Student: The target is a RimJ/RimL family protein N-acetyltransferase from Undibacterium. Its site mixes nonpolar side chains with charged groups and exposed loop backbone, so a binder must cover greasy surface without stranding polar atoms.

Target: MQIKNSLEISHKDVSLRNIRRSDAQAWYDYLKNPDVIRHTSWNLHNAEDLLAQFSLYESDEMNSPIRLAIVSKEHDSLIGTVGFHTISDINRSAELAYDLAPEYWGKGVMQPAALALCDWGFRQAGYNRIQATVLETNSHSIQLLERMGFEREGYLRAFRMVRGTPGNFWMYACLHPDIA

Starting binder: SEYEDVMYMATHVLKNKSRFDPDDIKEVKRLLDRLEAAGPGTPKGLAIQRELKKLLMPQMKDYLSRVDQ

In silico complex, binder last:
């Protein structure tokens, strides 16, 4: 699903837009980095594995996933993504997912991008709950979720396979301000 | 194009068979054989592409919700 209005973020070097098919190679180029991929359940061999998802992002169907490109203003290129999947219209809930190129870690990029999308999810999409699942060893992602005000709800033993091995995850969630 | 999108999804499913229902994989293979036989640009080929998309979109959505974080 495509977000029709621009989401503004308070960061001088980056902007948000809907992901485009032309972003797939830049996205793959950092996702293939072992330092990035080891914290994910992704099984990627080339950029075409990412292109398989774009019919979902372009779909107008109910509960279709959302993915925004985080774009460097200087290079006009994708440096990260933030989005929703596991969207439930009946339950008014979604799961937050994100990734960022290592060159942009520790520069205050992901937090404003993720908060802008979460605000849109609560105010415009009408979500009651936004959740995130994070591999227990992914300390950077855990710290980000906690700084954004997400609360740890549980330990998910053997929740997903991670490159052939069962991985343990934390469940985090953030509730709509009117419910929290 | 719709043909390219269908082929990206079908190729992904066939490369990752262990992550998809065996009956769905069998149906994807059957529809791809029918698409090749009909020719992708023909009226019958376009109808088969719509069937493939209808089958593959829910599978890709479920896959994404299982691997993306």

Tutor: Every structure and binding outcome here is computed, not measured. We compare each design with the reference, the best one so far.

Student: Does Y8R/M9G/Q69R reduce the binder's affinity?

Tutor: Yes, predicted affinity falls sharply. In the reference, binder Tyr8 and Met9 cover the target helix around Ala52, and binder Gln69 hydrogen-bonds to the backbone of target His39 and Tyr98. The variant has no reliable pose. Losing nonpolar cover may hurt, and glycine can loosen a helix.

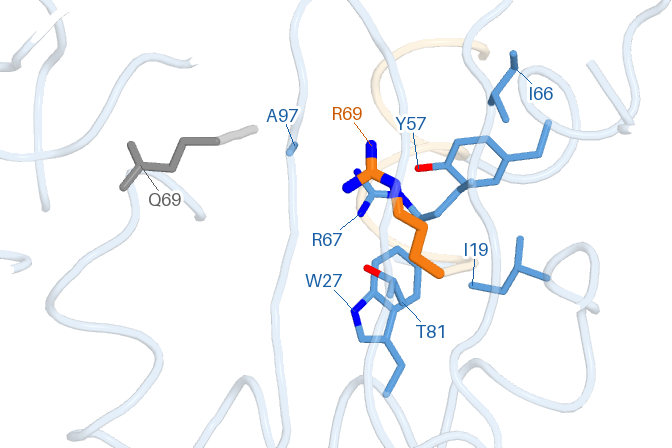
Q69R laid onto the earlier pose near target Trp27, Tyr57 and Arg67, with the old side chain gray, the new orange and target residues blue. The close-ups each come from a single predicted structure, whose polar contacts are dashed; the description keeps to bonds found in a majority of the models.

Student: Does Y8W/V67L/Q69D push affinity up or down?

Tutor: Far down, in the prediction. It enlarges binder Tyr8 and Val67, which rest against target Leu51 and Ser41 respectively, and puts a charge where Gln69 meets target Phe169. With no trustworthy pose, the cause stays open.

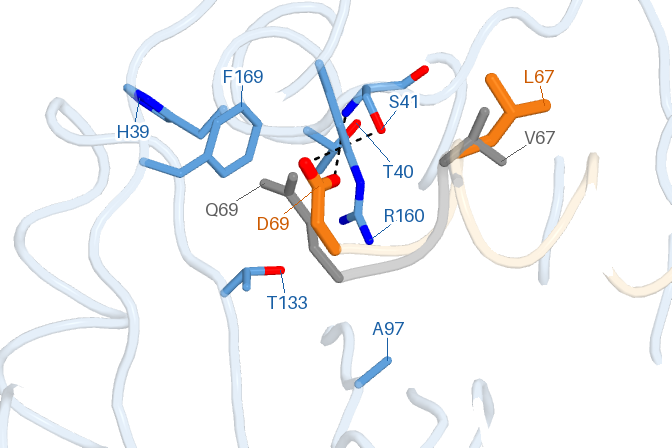
Q69D/V67L near target His39, Ser41 and Phe169.

Student: With K15N/V67H, would the binder hold on more firmly?

Tutor: No, less firmly, as modelled. Binder His67 trades valine's packing for hydrogen bonds to target Ser41, and Asn15 loses lysine's faint contact with target Asn46 and Asp49. Binder Arg19 and Arg66 also lose hydrogen bonds, so the new ones may not repay the cost.

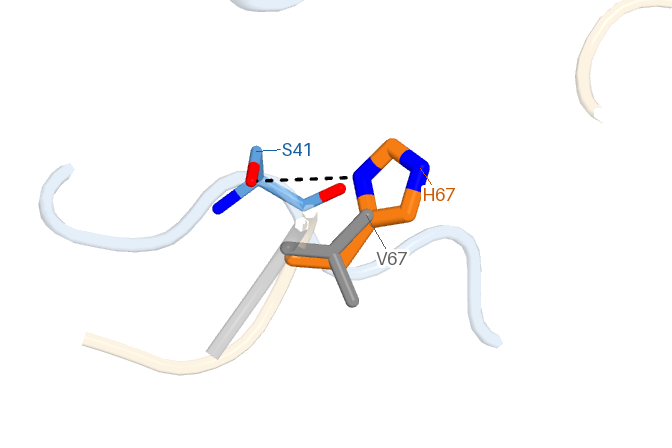
V67H beside target Ser41.

Student: Any binding benefit from D5H/M57F/S65H?

Tutor: None. It's a large predicted liability. Binder Asp5 normally forms a salt bridge with target Arg21, Met57 lies against target Ser55 and Leu56, and Ser65's backbone bonds to target Arg160. The variant cannot be placed confidently, and no single change can be blamed.

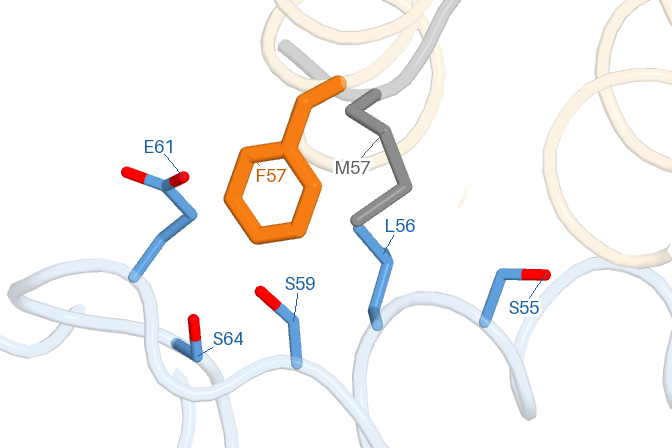
M57F near target Ser55, Leu56 and Ser59.

Student: What verdict would you give V67I/D68N?

Tutor: Favourable; predicted binding goes up, and this becomes the reference. Binder Ile67 reaches target Trp42 as well as Ser41. Binder Asn68 gives up aspartate's salt bridge with target Arg67, instead hydrogen-bonding to target His39 and Ser41 and touching Phe169. A neutral amide can both donate and accept hydrogen bonds, which may suit that loop's backbone. Binder Leu64 also shifts onto target Trp42, Gln53 and Leu56.

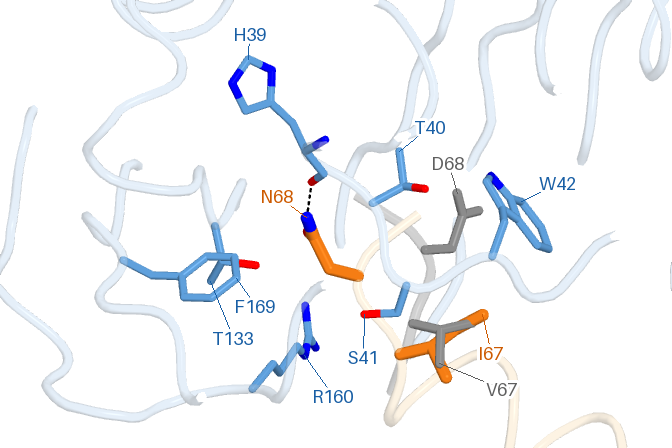
V67I/D68N with target His39, Ser41, Trp42 and Phe169.

Student: What's the likely effect of D5G/H12F/R19M?

Tutor: Likely a gain in computed binding, so all three join the reference. Binder Phe12 covers target Asp49 and Ala52, where histidine meets only Ala52, so a greasier ring plausibly suits this helix face. Binder Gly5 loses the salt bridge to target Arg21, which now bonds to binder Ser1's backbone. Binder position 19 has no stable contact before or after. The credit can't be divided.

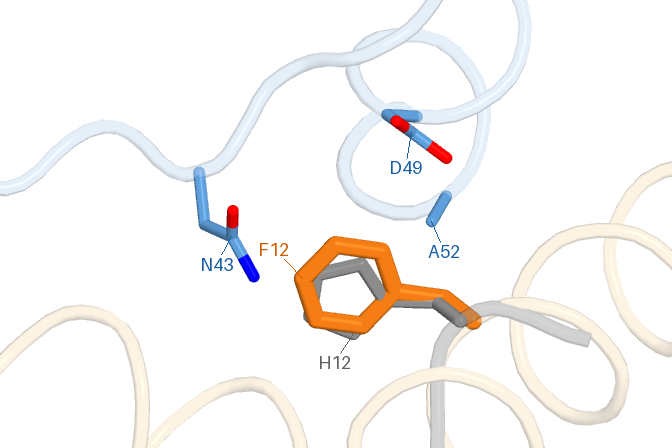
H12F with target Asn43, Asp49 and Ala52.

Student: Does S1W/F12Y/M57F reduce affinity?

Tutor: Yes, modelled affinity drops greatly. Binder Trp1 loses the bond to target Arg21, and binder Lys61 leaves target Leu56. Yet the new Tyr12 bonds to target Asn43's backbone and the new Phe57 reaches target Ser59, so contacts hardly explain so large a drop.

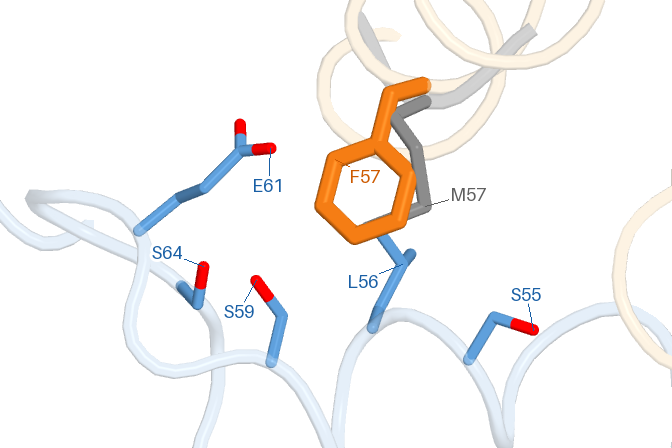
M57F beside target Ser55, Leu56 and Ser59.

Student: I'd welcome your opinion on Y63Q/L64M: affinity up or down?

Tutor: Down, by a wide predicted margin. Binder Met64 leaves target Trp42 for Tyr57, Pro65 and His85, while binder Gln63 loses tyrosine's glancing contact with target Asn43. Binder Asn68 also loses its bond to target His39, suggesting that the tail is displaced.

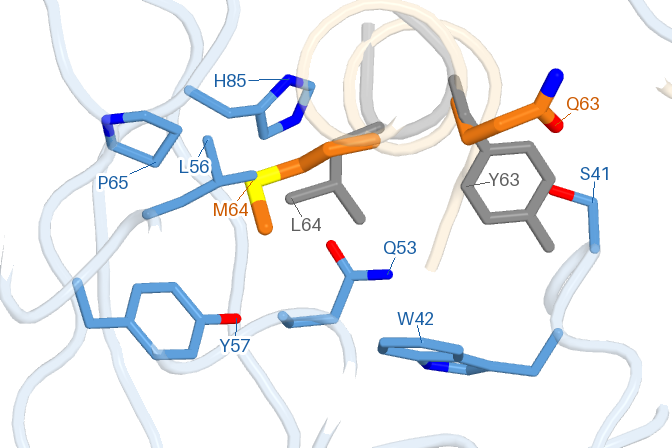
Y63Q/L64M among target Trp42, Tyr57, Pro65 and His85.

Student: Would M57N/S65E/R66G give a firmer hold?

Tutor: No, a weaker one is expected. Binder Asn57 hydrogen-bonds to target Ser55 and still touches Leu56, but offers less nonpolar surface than methionine. Binder positions 65 and 66 keep their contacts, though glycine may destabilize the helix end.

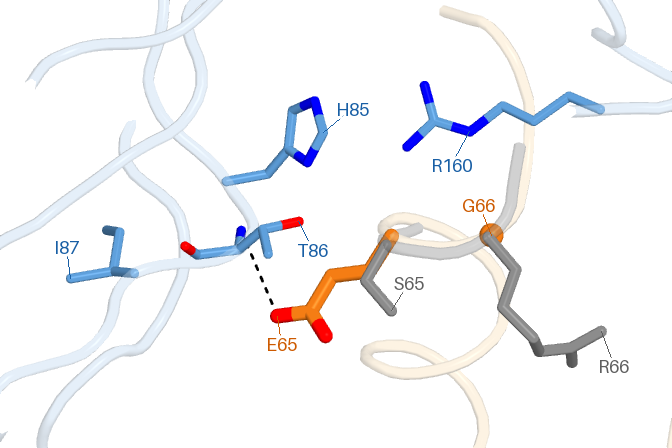
S65E/R66G near target Thr86 and Arg160.

Student: Any benefit from F12L/M57F/S65H?

Tutor: None; the predicted loss is large. Binder Leu12 lacks the ring's contact with target Asp49, and binder Met60 slips off target Ala52. The new Phe57 reaches target Ser59 and Glu61, and the new His65 bonds to target Thr86. Phenylalanine at 57 again accompanies a heavy loss, perhaps because a rigid ring fits less well than flexible methionine, though other changes confound that reading.

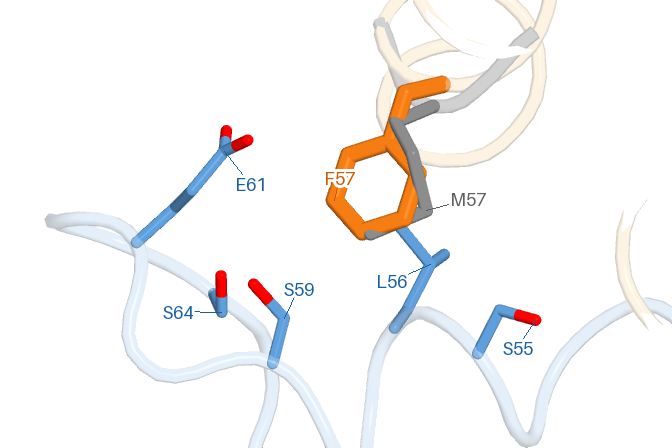
M57F with target Ser55, Leu56, Ser59 and Glu61.

Student: Your verdict on E4D/L64I?

Tutor: Neutral; predicted binding is about flat, and the reference stays. Either acid at binder position 4 only grazes target Arg21. Binder Ile64 keeps target Gln53 and exchanges Trp42 and Leu56 for His85, so another branched hydrocarbon seems tolerable.

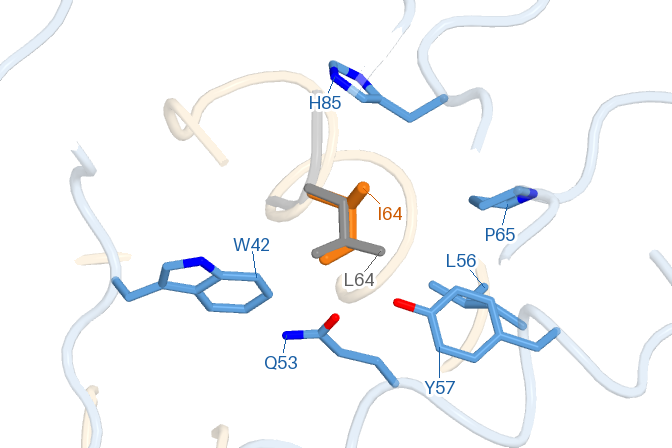
L64I among target Trp42, Gln53, Leu56 and His85.

Student: What should we expect from S1Y/N16S?

Tutor: Likely a loss in modelled binding. Binder Tyr1 keeps the backbone bond to target Arg21 and adds packing there. Binder Ser16, perhaps too short, loses asparagine's hydrogen bond to target Asn43, a plausible source of the cost.

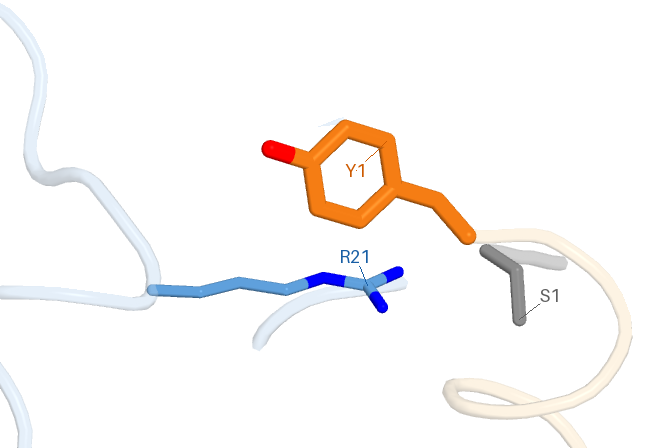
S1Y beside target Arg21.

Student: Does K26A/I67V reduce affinity?

Tutor: No, predicted affinity seems steady, and the reference is kept. Binder position 26 makes no lasting contact either way. Binder Val67 loses target Trp42 and only brushes Ser41 and Arg160. That this costs so little hints that D68N matters more than V67I in their shared gain.

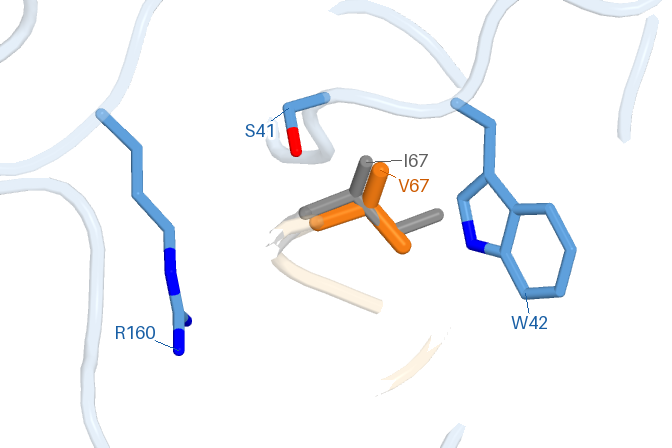
I67V near target Ser41, Trp42 and Arg160.

Student: Does G5R/Y63I/L64E move affinity up or down?

Tutor: Steeply down, by prediction. Binder Arg5 pairs with target Glu58 but sits near the like-charged Arg21, while binder Ile63 just skims target Trp42. Binder Glu64 loses leucine's contact with that tryptophan, gaining bonds to target Gln53 and Tyr57 and a salt bridge to target Arg67. Stripping water from a carboxylate may cost more than these return.

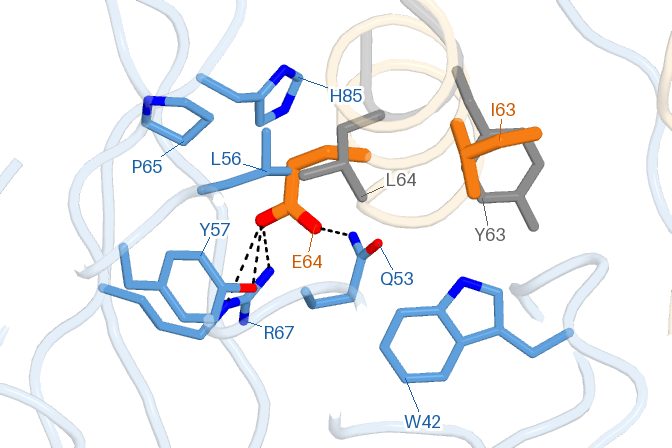
Y63I/L64E with target Trp42, Gln53, Tyr57 and Arg67.

Student: Would the binder hold more firmly with Y8M/M60Y/L64Q?

Tutor: No, far less firmly, the prediction says. In the reference, binder Tyr8, Met60 and Leu64 cover the target helix from Glu48 to Leu56. Removing a ring, adding bulk and introducing an amide could each disturb that cover, but there is no dependable pose to inspect.

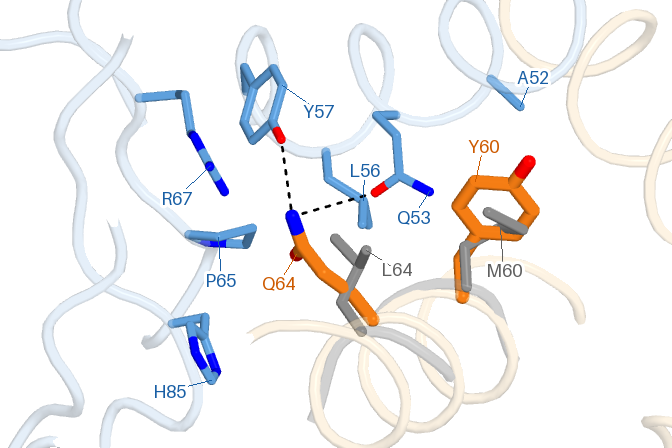
M60Y/L64Q near target Ala52, Gln53 and Leu56.

Student: Which design is best overall?

Tutor: The one carrying D5G/H12F/R19M/V67I/D68N. It is predicted to bind far better than the start, with a confidently modelled interface.

Its sequence: SEYEGVMYMATFVLKNKSMFDPDDIKEVKRLLDRLEAAGPGTPKGLAIQRELKKLLMPQMKDYLSRINQ

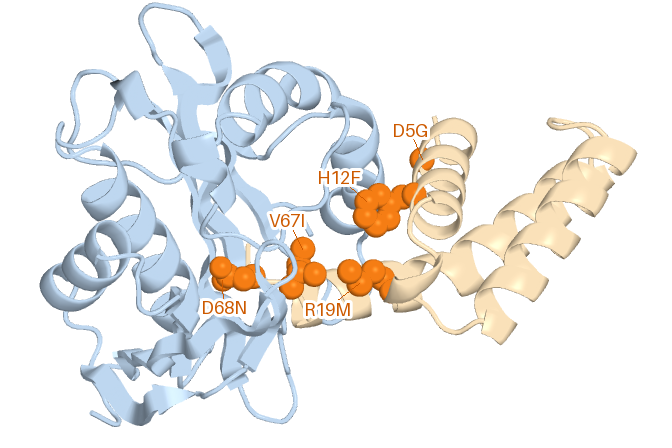
The final complex, with the target pale blue, the binder pale orange and side chains that differ from the start as orange spheres.

Student: So what does this target want from a binder?

Tutor: The predictions favour nonpolar cover around target Ala52 and Leu56: on the binder, aromatic Tyr8 and Phe12, methionines at 9, 57 and 60, and leucine or isoleucine at 64. They also favour neutral amides at the polar parts, with binder Asn16 meeting target Asn43, binder Asn68 meeting target His39 and Ser41, and binder Gln69 now lying against target Trp42, His85 and Ala97 and bonding to Arg67. Binder position 67 accepts isoleucine or valine.

They disfavour designs that replace Tyr8, shorten Asn16, put phenylalanine or asparagine at 57, or put methionine or a polar side chain at 64. Those warnings come from combined changes, so each is an inference. Extra hydrogen bonds or salt bridges do not by themselves ensure better predicted binding.